# Editing a nanobody against Acidianus ubiquitin

The target is ubiquitin from Acidianus: MTKVILLGPLSQTFGFKEKEIQANTLFDIINAVDSGKHILIDGEKIRSGFIILIDGIDSRLYSNANIKQDSVISIIPVNHGG

The starting nanobody, numbered sequentially along its chain: QVQLVESGGGLVQAGGSLRLSCAASGRTDNIFLSGWFRQAPGKEREFVAVVWSSGGGTDYAHSVKGRFTISRDNAKNTVYLQMNSLKPEDTAVYYCAVFVLVGADGVKSYWGQGTQVTVSS

All structures and outcomes described here are computed predictions, untested by experiment.

## G55S and F99V

With G55S and F99V, the binder likely ranks far below the starting design, which remains the template for further edits. Binder F99, in CDR3, rests against target L53, while G55, in CDR2, only grazes target G82. The candidate cannot be placed reliably on the target. Valine may be too short to replace the ring, but neither edit is tested alone.

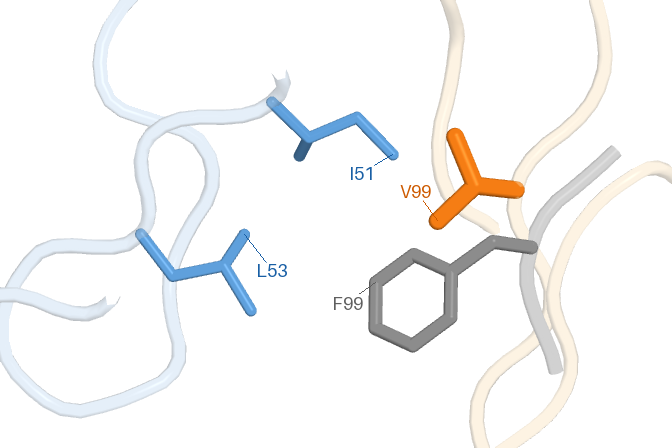
F99V near target I51 and L53, with the old side chain gray, the new one orange and target residues blue. The close-ups each come from a single predicted structure, whose polar contacts are dashed; the text goes by what most predictions agree on, which may be fewer bonds.

## G106D and V107Q

Binding is evaluated for G106D and V107Q in CDR3, which are predicted to help. Binder G106 hardly meets target R60, whereas D106 forms a salt bridge with it. Q107 keeps valine's contact with target I51 and its backbone hydrogen bond to R60, and binder D105 settles against target S48. The new charge pair plausibly contributes, although the edits share the credit. This candidate becomes the template.

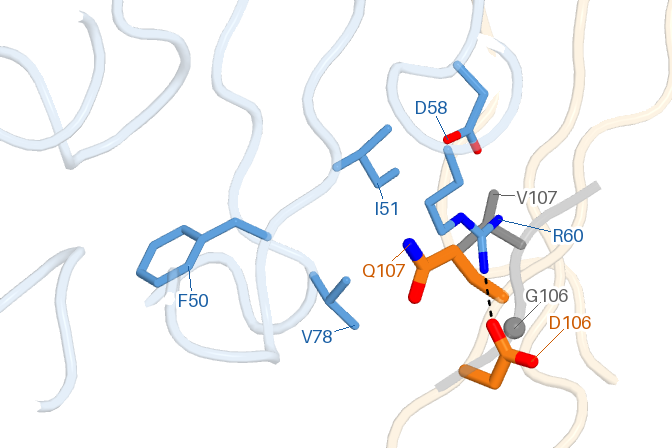
G106D and V107Q beside target F50, I51, D58, R60 and V78.

## D105L and Q107D

Predicted binding under D105L and Q107D is severely impaired. In the template, D105 hydrogen-bonds to target S48, and Q107 lies against target I51. Leucine has no side-chain hydrogen-bonding group, and aspartate brings charge toward a hydrophobic surface. Either could explain why no dependable pose emerges, and both are discarded.

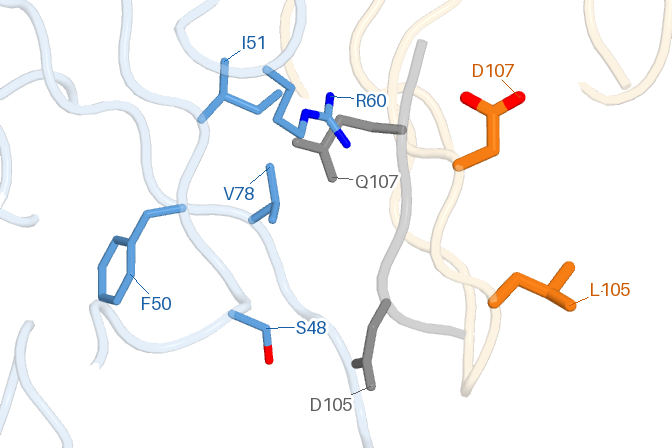
D105L and Q107D near target S48, I51 and R60.

## V50F and K108Y

With V50F and K108Y, the binder likely falls far below the template. Binder V50, in CDR2, fits against target L7, while K108, in CDR3, only brushes target R60. Phenylalanine may crowd a space suited to valine, but the candidate's placement is uncertain and K108Y could also contribute. The template stands.

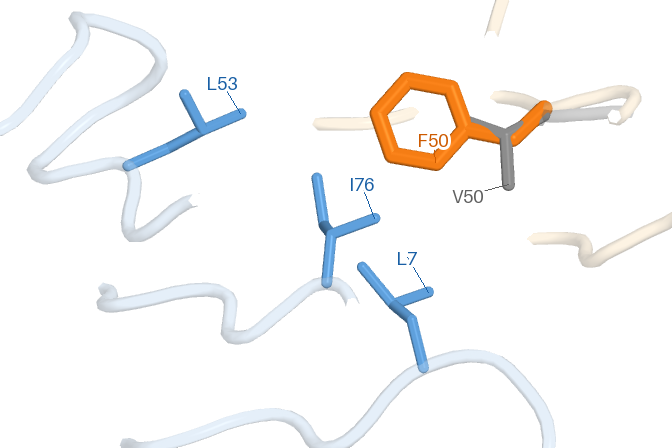
V50F among target L7, L53 and I76.

## D59L and D106K

Binding is modelled for D59L and D106K, which hurt it greatly. Binder D59, in CDR2, touches target L7, hydrogen-bonds to the backbone of target G8 and forms a salt bridge with target K17. Leucine can make neither polar interaction, while lysine at binder position 106 would face target R60 with a like charge. The candidate has no reliable pose and is dropped.

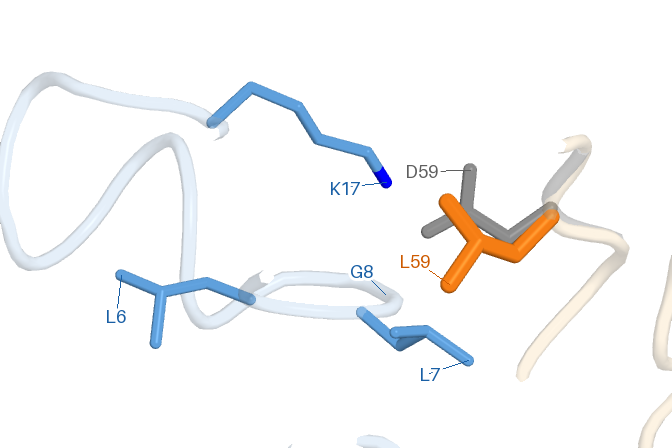
D59L overlaid on the template's pose, near target L7, G8 and K17.

## F32Y and F99S

Binding under F32Y and F99S is predicted to be much weaker. Binder F32, in CDR1, lies against target I51 and V78, and binder F99 against target I51 and L53. One edit adds a hydroxyl beside this hydrophobic patch, and the other removes a ring from it. Either may be costly, and without a trustworthy pose the cause stays open. Neither is kept.

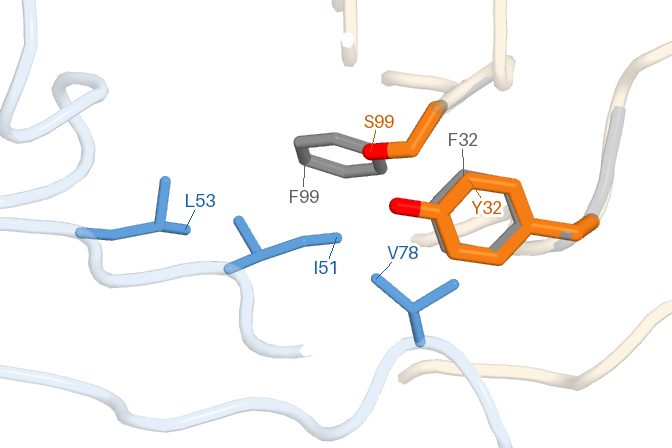
F32Y and F99S overlaid on the template's pose, near target I51, L53 and V78.

## D59K

With D59K alone, the binder likely ranks far below the template. Lysine cannot accept a hydrogen bond from the backbone of target G8, and its charge would repel target K17. No convincing complex emerges, and the edit is rejected. This isolated change suggests that the aspartate is an important anchor.

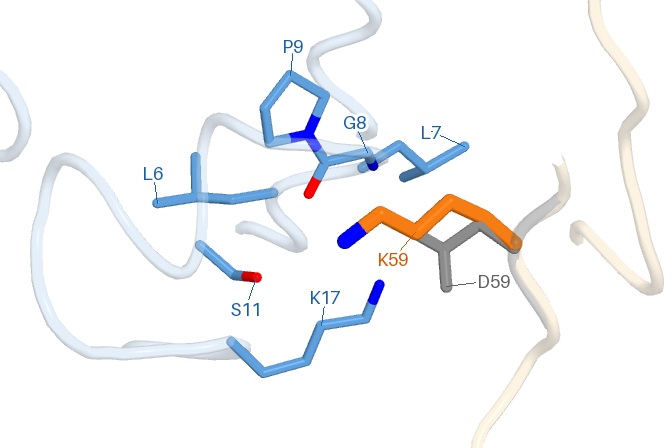
D59K overlaid on the template's pose, near target L7, G8, P9 and K17.

## K108R

Binding is evaluated for K108R, which is predicted to hurt it. Both lysine and arginine only skim target R60. Elsewhere, binder L101 gains contact with target V78, but binder D106 loses its salt bridge to R60. That loss may explain the decline, since even a conservative edit can disturb a neighbor. The template keeps K108.

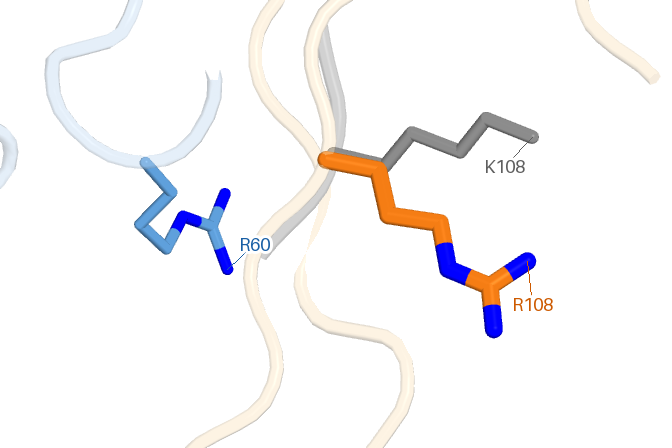
K108R beside target R60.

## D59R

Computed binding under D59R is sharply impaired, and the candidate finds no credible pose. Like lysine, arginine replaces the carboxylate that engages target G8 and K17 with a long, positive side chain. The matching outcomes suggest that this site prefers a negative charge. Binder D59 stays.

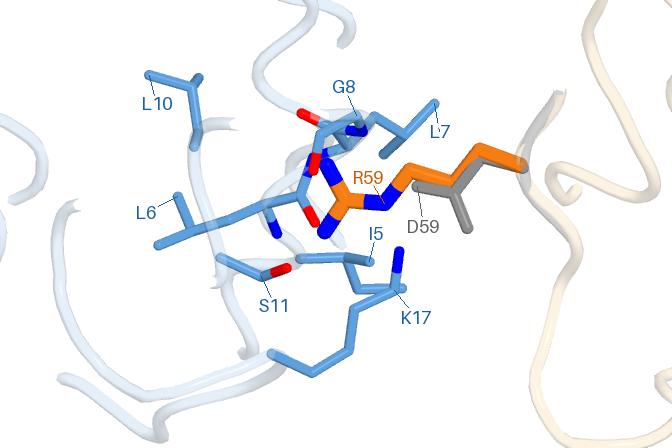
D59R overlaid on the template's pose, near target L7, G8, S11 and K17.

## F99Y

With F99Y, the binder likely ranks above the template. Phenylalanine contacts target I51 and L53, whereas tyrosine retains only I51, so the contacts do not explain the gain. Tyrosine does preserve the ring missing from the valine and serine candidates, which is consistent with an aromatic preference here. The edit is carried forward.

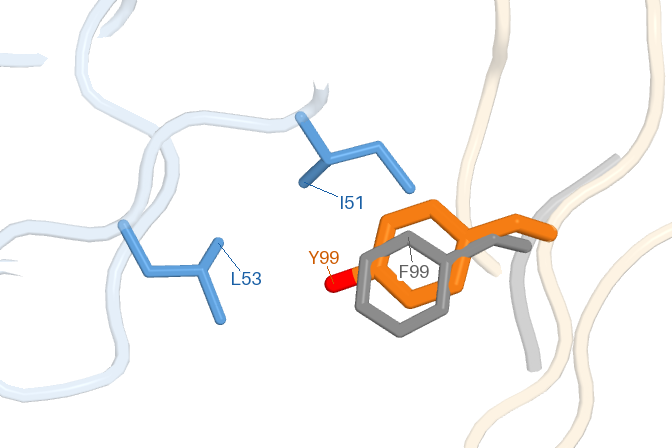
F99Y beside target I51 and L53.

## D59G and D105N

Binding is modelled for D59G and D105N, which weaken it greatly and leave the pose unresolved. Glycine removes the side chain that meets target L7, G8 and K17, while asparagine neutralizes the binder residue lying against target S48. Losing D59 is the likelier cause given the earlier candidates, though this pair does not isolate it. The template is unchanged.

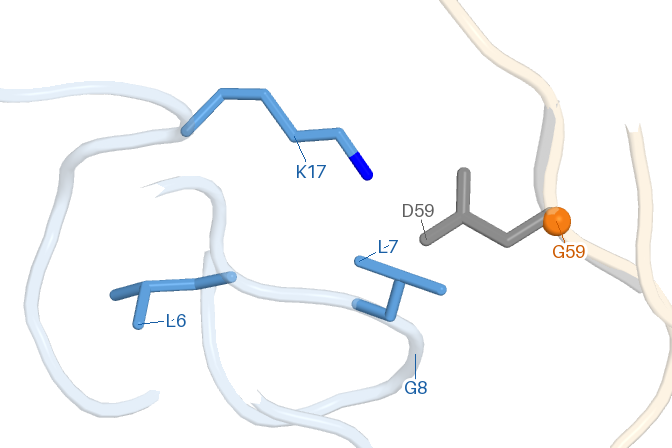
D59G overlaid on the template's pose, near target L7, G8 and K17.

## F32P and S54N

Predicted binding under F32P and S54N is improved. Proline keeps phenylalanine's contact with target V78 but gives up target I51. In CDR2, N54 lightly touches target G82, where serine has no lasting contact.

The pose also shifts. Binder L33 reaches target V78, and framework F47 takes over target L53 from framework F37. Binder E44 leaves the like-charged target D55 for target I57. Relief of that repulsion may help, but neither edit can be credited separately. Both enter the template.

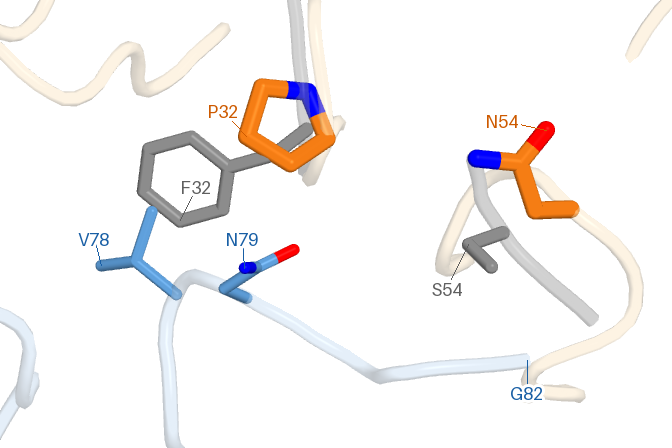
F32P and S54N near target V78, N79 and G82, with the old binder overlaid on the new pose.

## W52N and N54R

With W52N and N54R, the binder likely ranks far below the template. Binder W52, in CDR2, spreads across target L7, G8, I76, P77 and H80 and hydrogen-bonds to the P77 backbone. Asparagine cannot cover that surface. Since binder N54 is peripheral, losing the indole probably explains the uncertain placement, although arginine may contribute. Both edits are dropped.

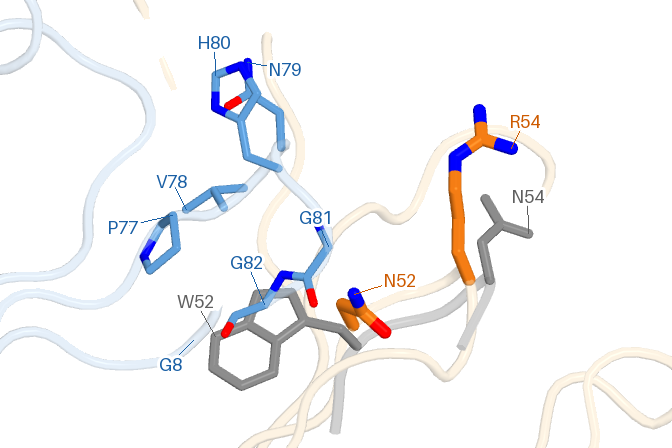
W52N and N54R near target G8, P77, H80 and G82.

## W52S and Y99F

Binding is evaluated for W52S and Y99F, which are predicted to hurt it badly. Serine holds none of tryptophan's contacts, while binder residue 99 keeps target I51 and exchanges target V78 for I76. The pose moves, returning binder E44 to the like-charged target D55. The vacated tryptophan site seems the main cost, although Y99F also reverses an earlier gain. The template stands.

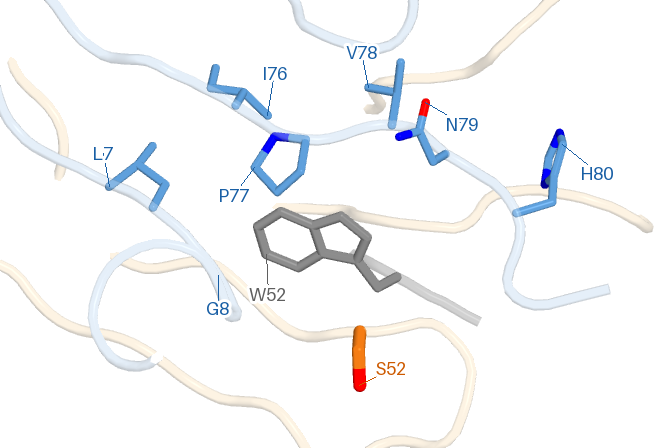
W52S near target L7, G8, I76, P77 and H80.

## W52E and D106Y

Expected binding under W52E and D106Y is severely impaired. Glutamate puts a charge where the indole covers a largely nonpolar surface. Binder D106 now makes a backbone hydrogen bond to target S48, which a bulky tyrosine might disturb. The model offers no dependable complex to distinguish these effects, and neither edit is retained.

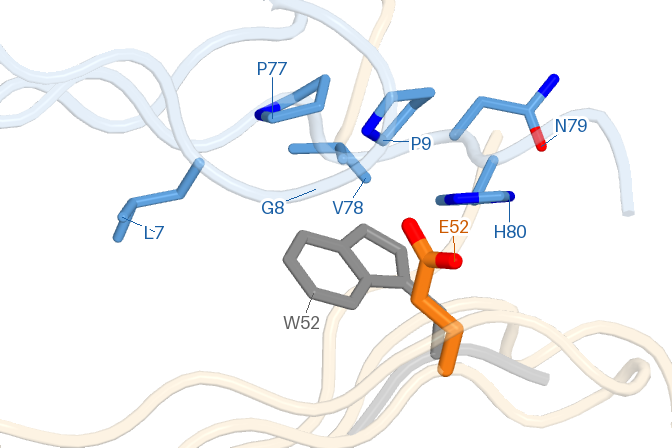
W52E overlaid on the template's pose, near target L7, G8, P77 and H80.

## S53Y and Y99F

With S53Y and Y99F, the binder likely ranks above the template. Binder residue 53, in CDR2, trades a glancing contact with target H80 for one with target G82. F99 meets target I51 and V78 just as tyrosine does. Binder P32 gains target N79, and binder D106 loses its hydrogen bond to target S48. These changes do not clearly explain the gain or assign it to either edit. Both are kept.

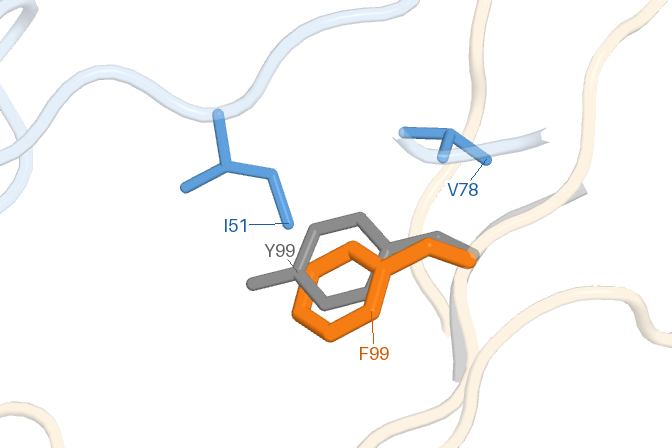
Y99F beside target I51 and V78.

## The resulting design

The best design carries F32P, S53Y, S54N, G106D and V107Q, and is predicted to bind far better than the starting nanobody, with a confidently modelled interface.

Its sequence is: QVQLVESGGGLVQAGGSLRLSCAASGRTDNIPLSGWFRQAPGKEREFVAVVWYNGGGTDYAHSVKGRFTISRDNAKNTVYLQMNSLKPEDTAVYYCAVFVLVGADDQKSYWGQGTQVTVSS

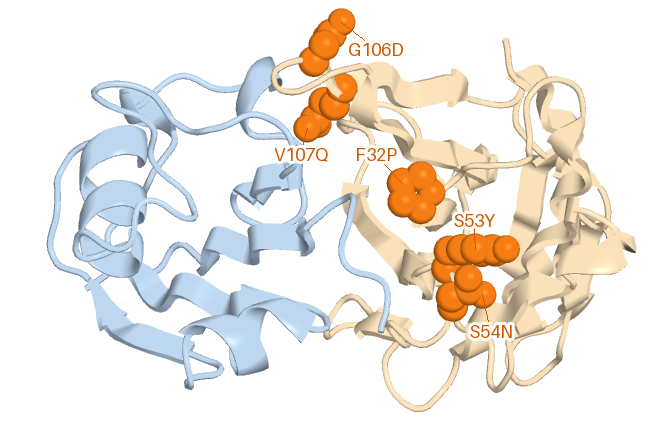
The final complex, with the target pale blue, the binder pale orange and side chains that differ from the start as orange spheres.

## What this target wants

The predictions favor a CDR2 anchored by W52 and D59. The broad indole covers the target around L7, I76, P77 and H80, while the short acidic side chain engages target G8 and K17. Binder F47 and V50 add hydrophobic contact with target I76, and F47 also makes a backbone hydrogen bond with target G56.

At binder position 99, they favor an aromatic ring against target I51, with phenylalanine or tyrosine acceptable depending on context. Nonpolar binder P32, L33 and L101 gather around target V78. At the polar edge, binder D105 hydrogen-bonds through its backbone to target S48, and binder Q107 bonds to the backbone of target G49 and F50. Binder D106 is retained, but its salt bridge does not persist in the final interface.

The predictions argue most directly against positive charge at binder position 59, and less strongly against arginine at 108. Paired edits also suggest avoiding neutral replacements for D59, smaller polar residues at 52, small side chains at 99 and extra bulk at 50.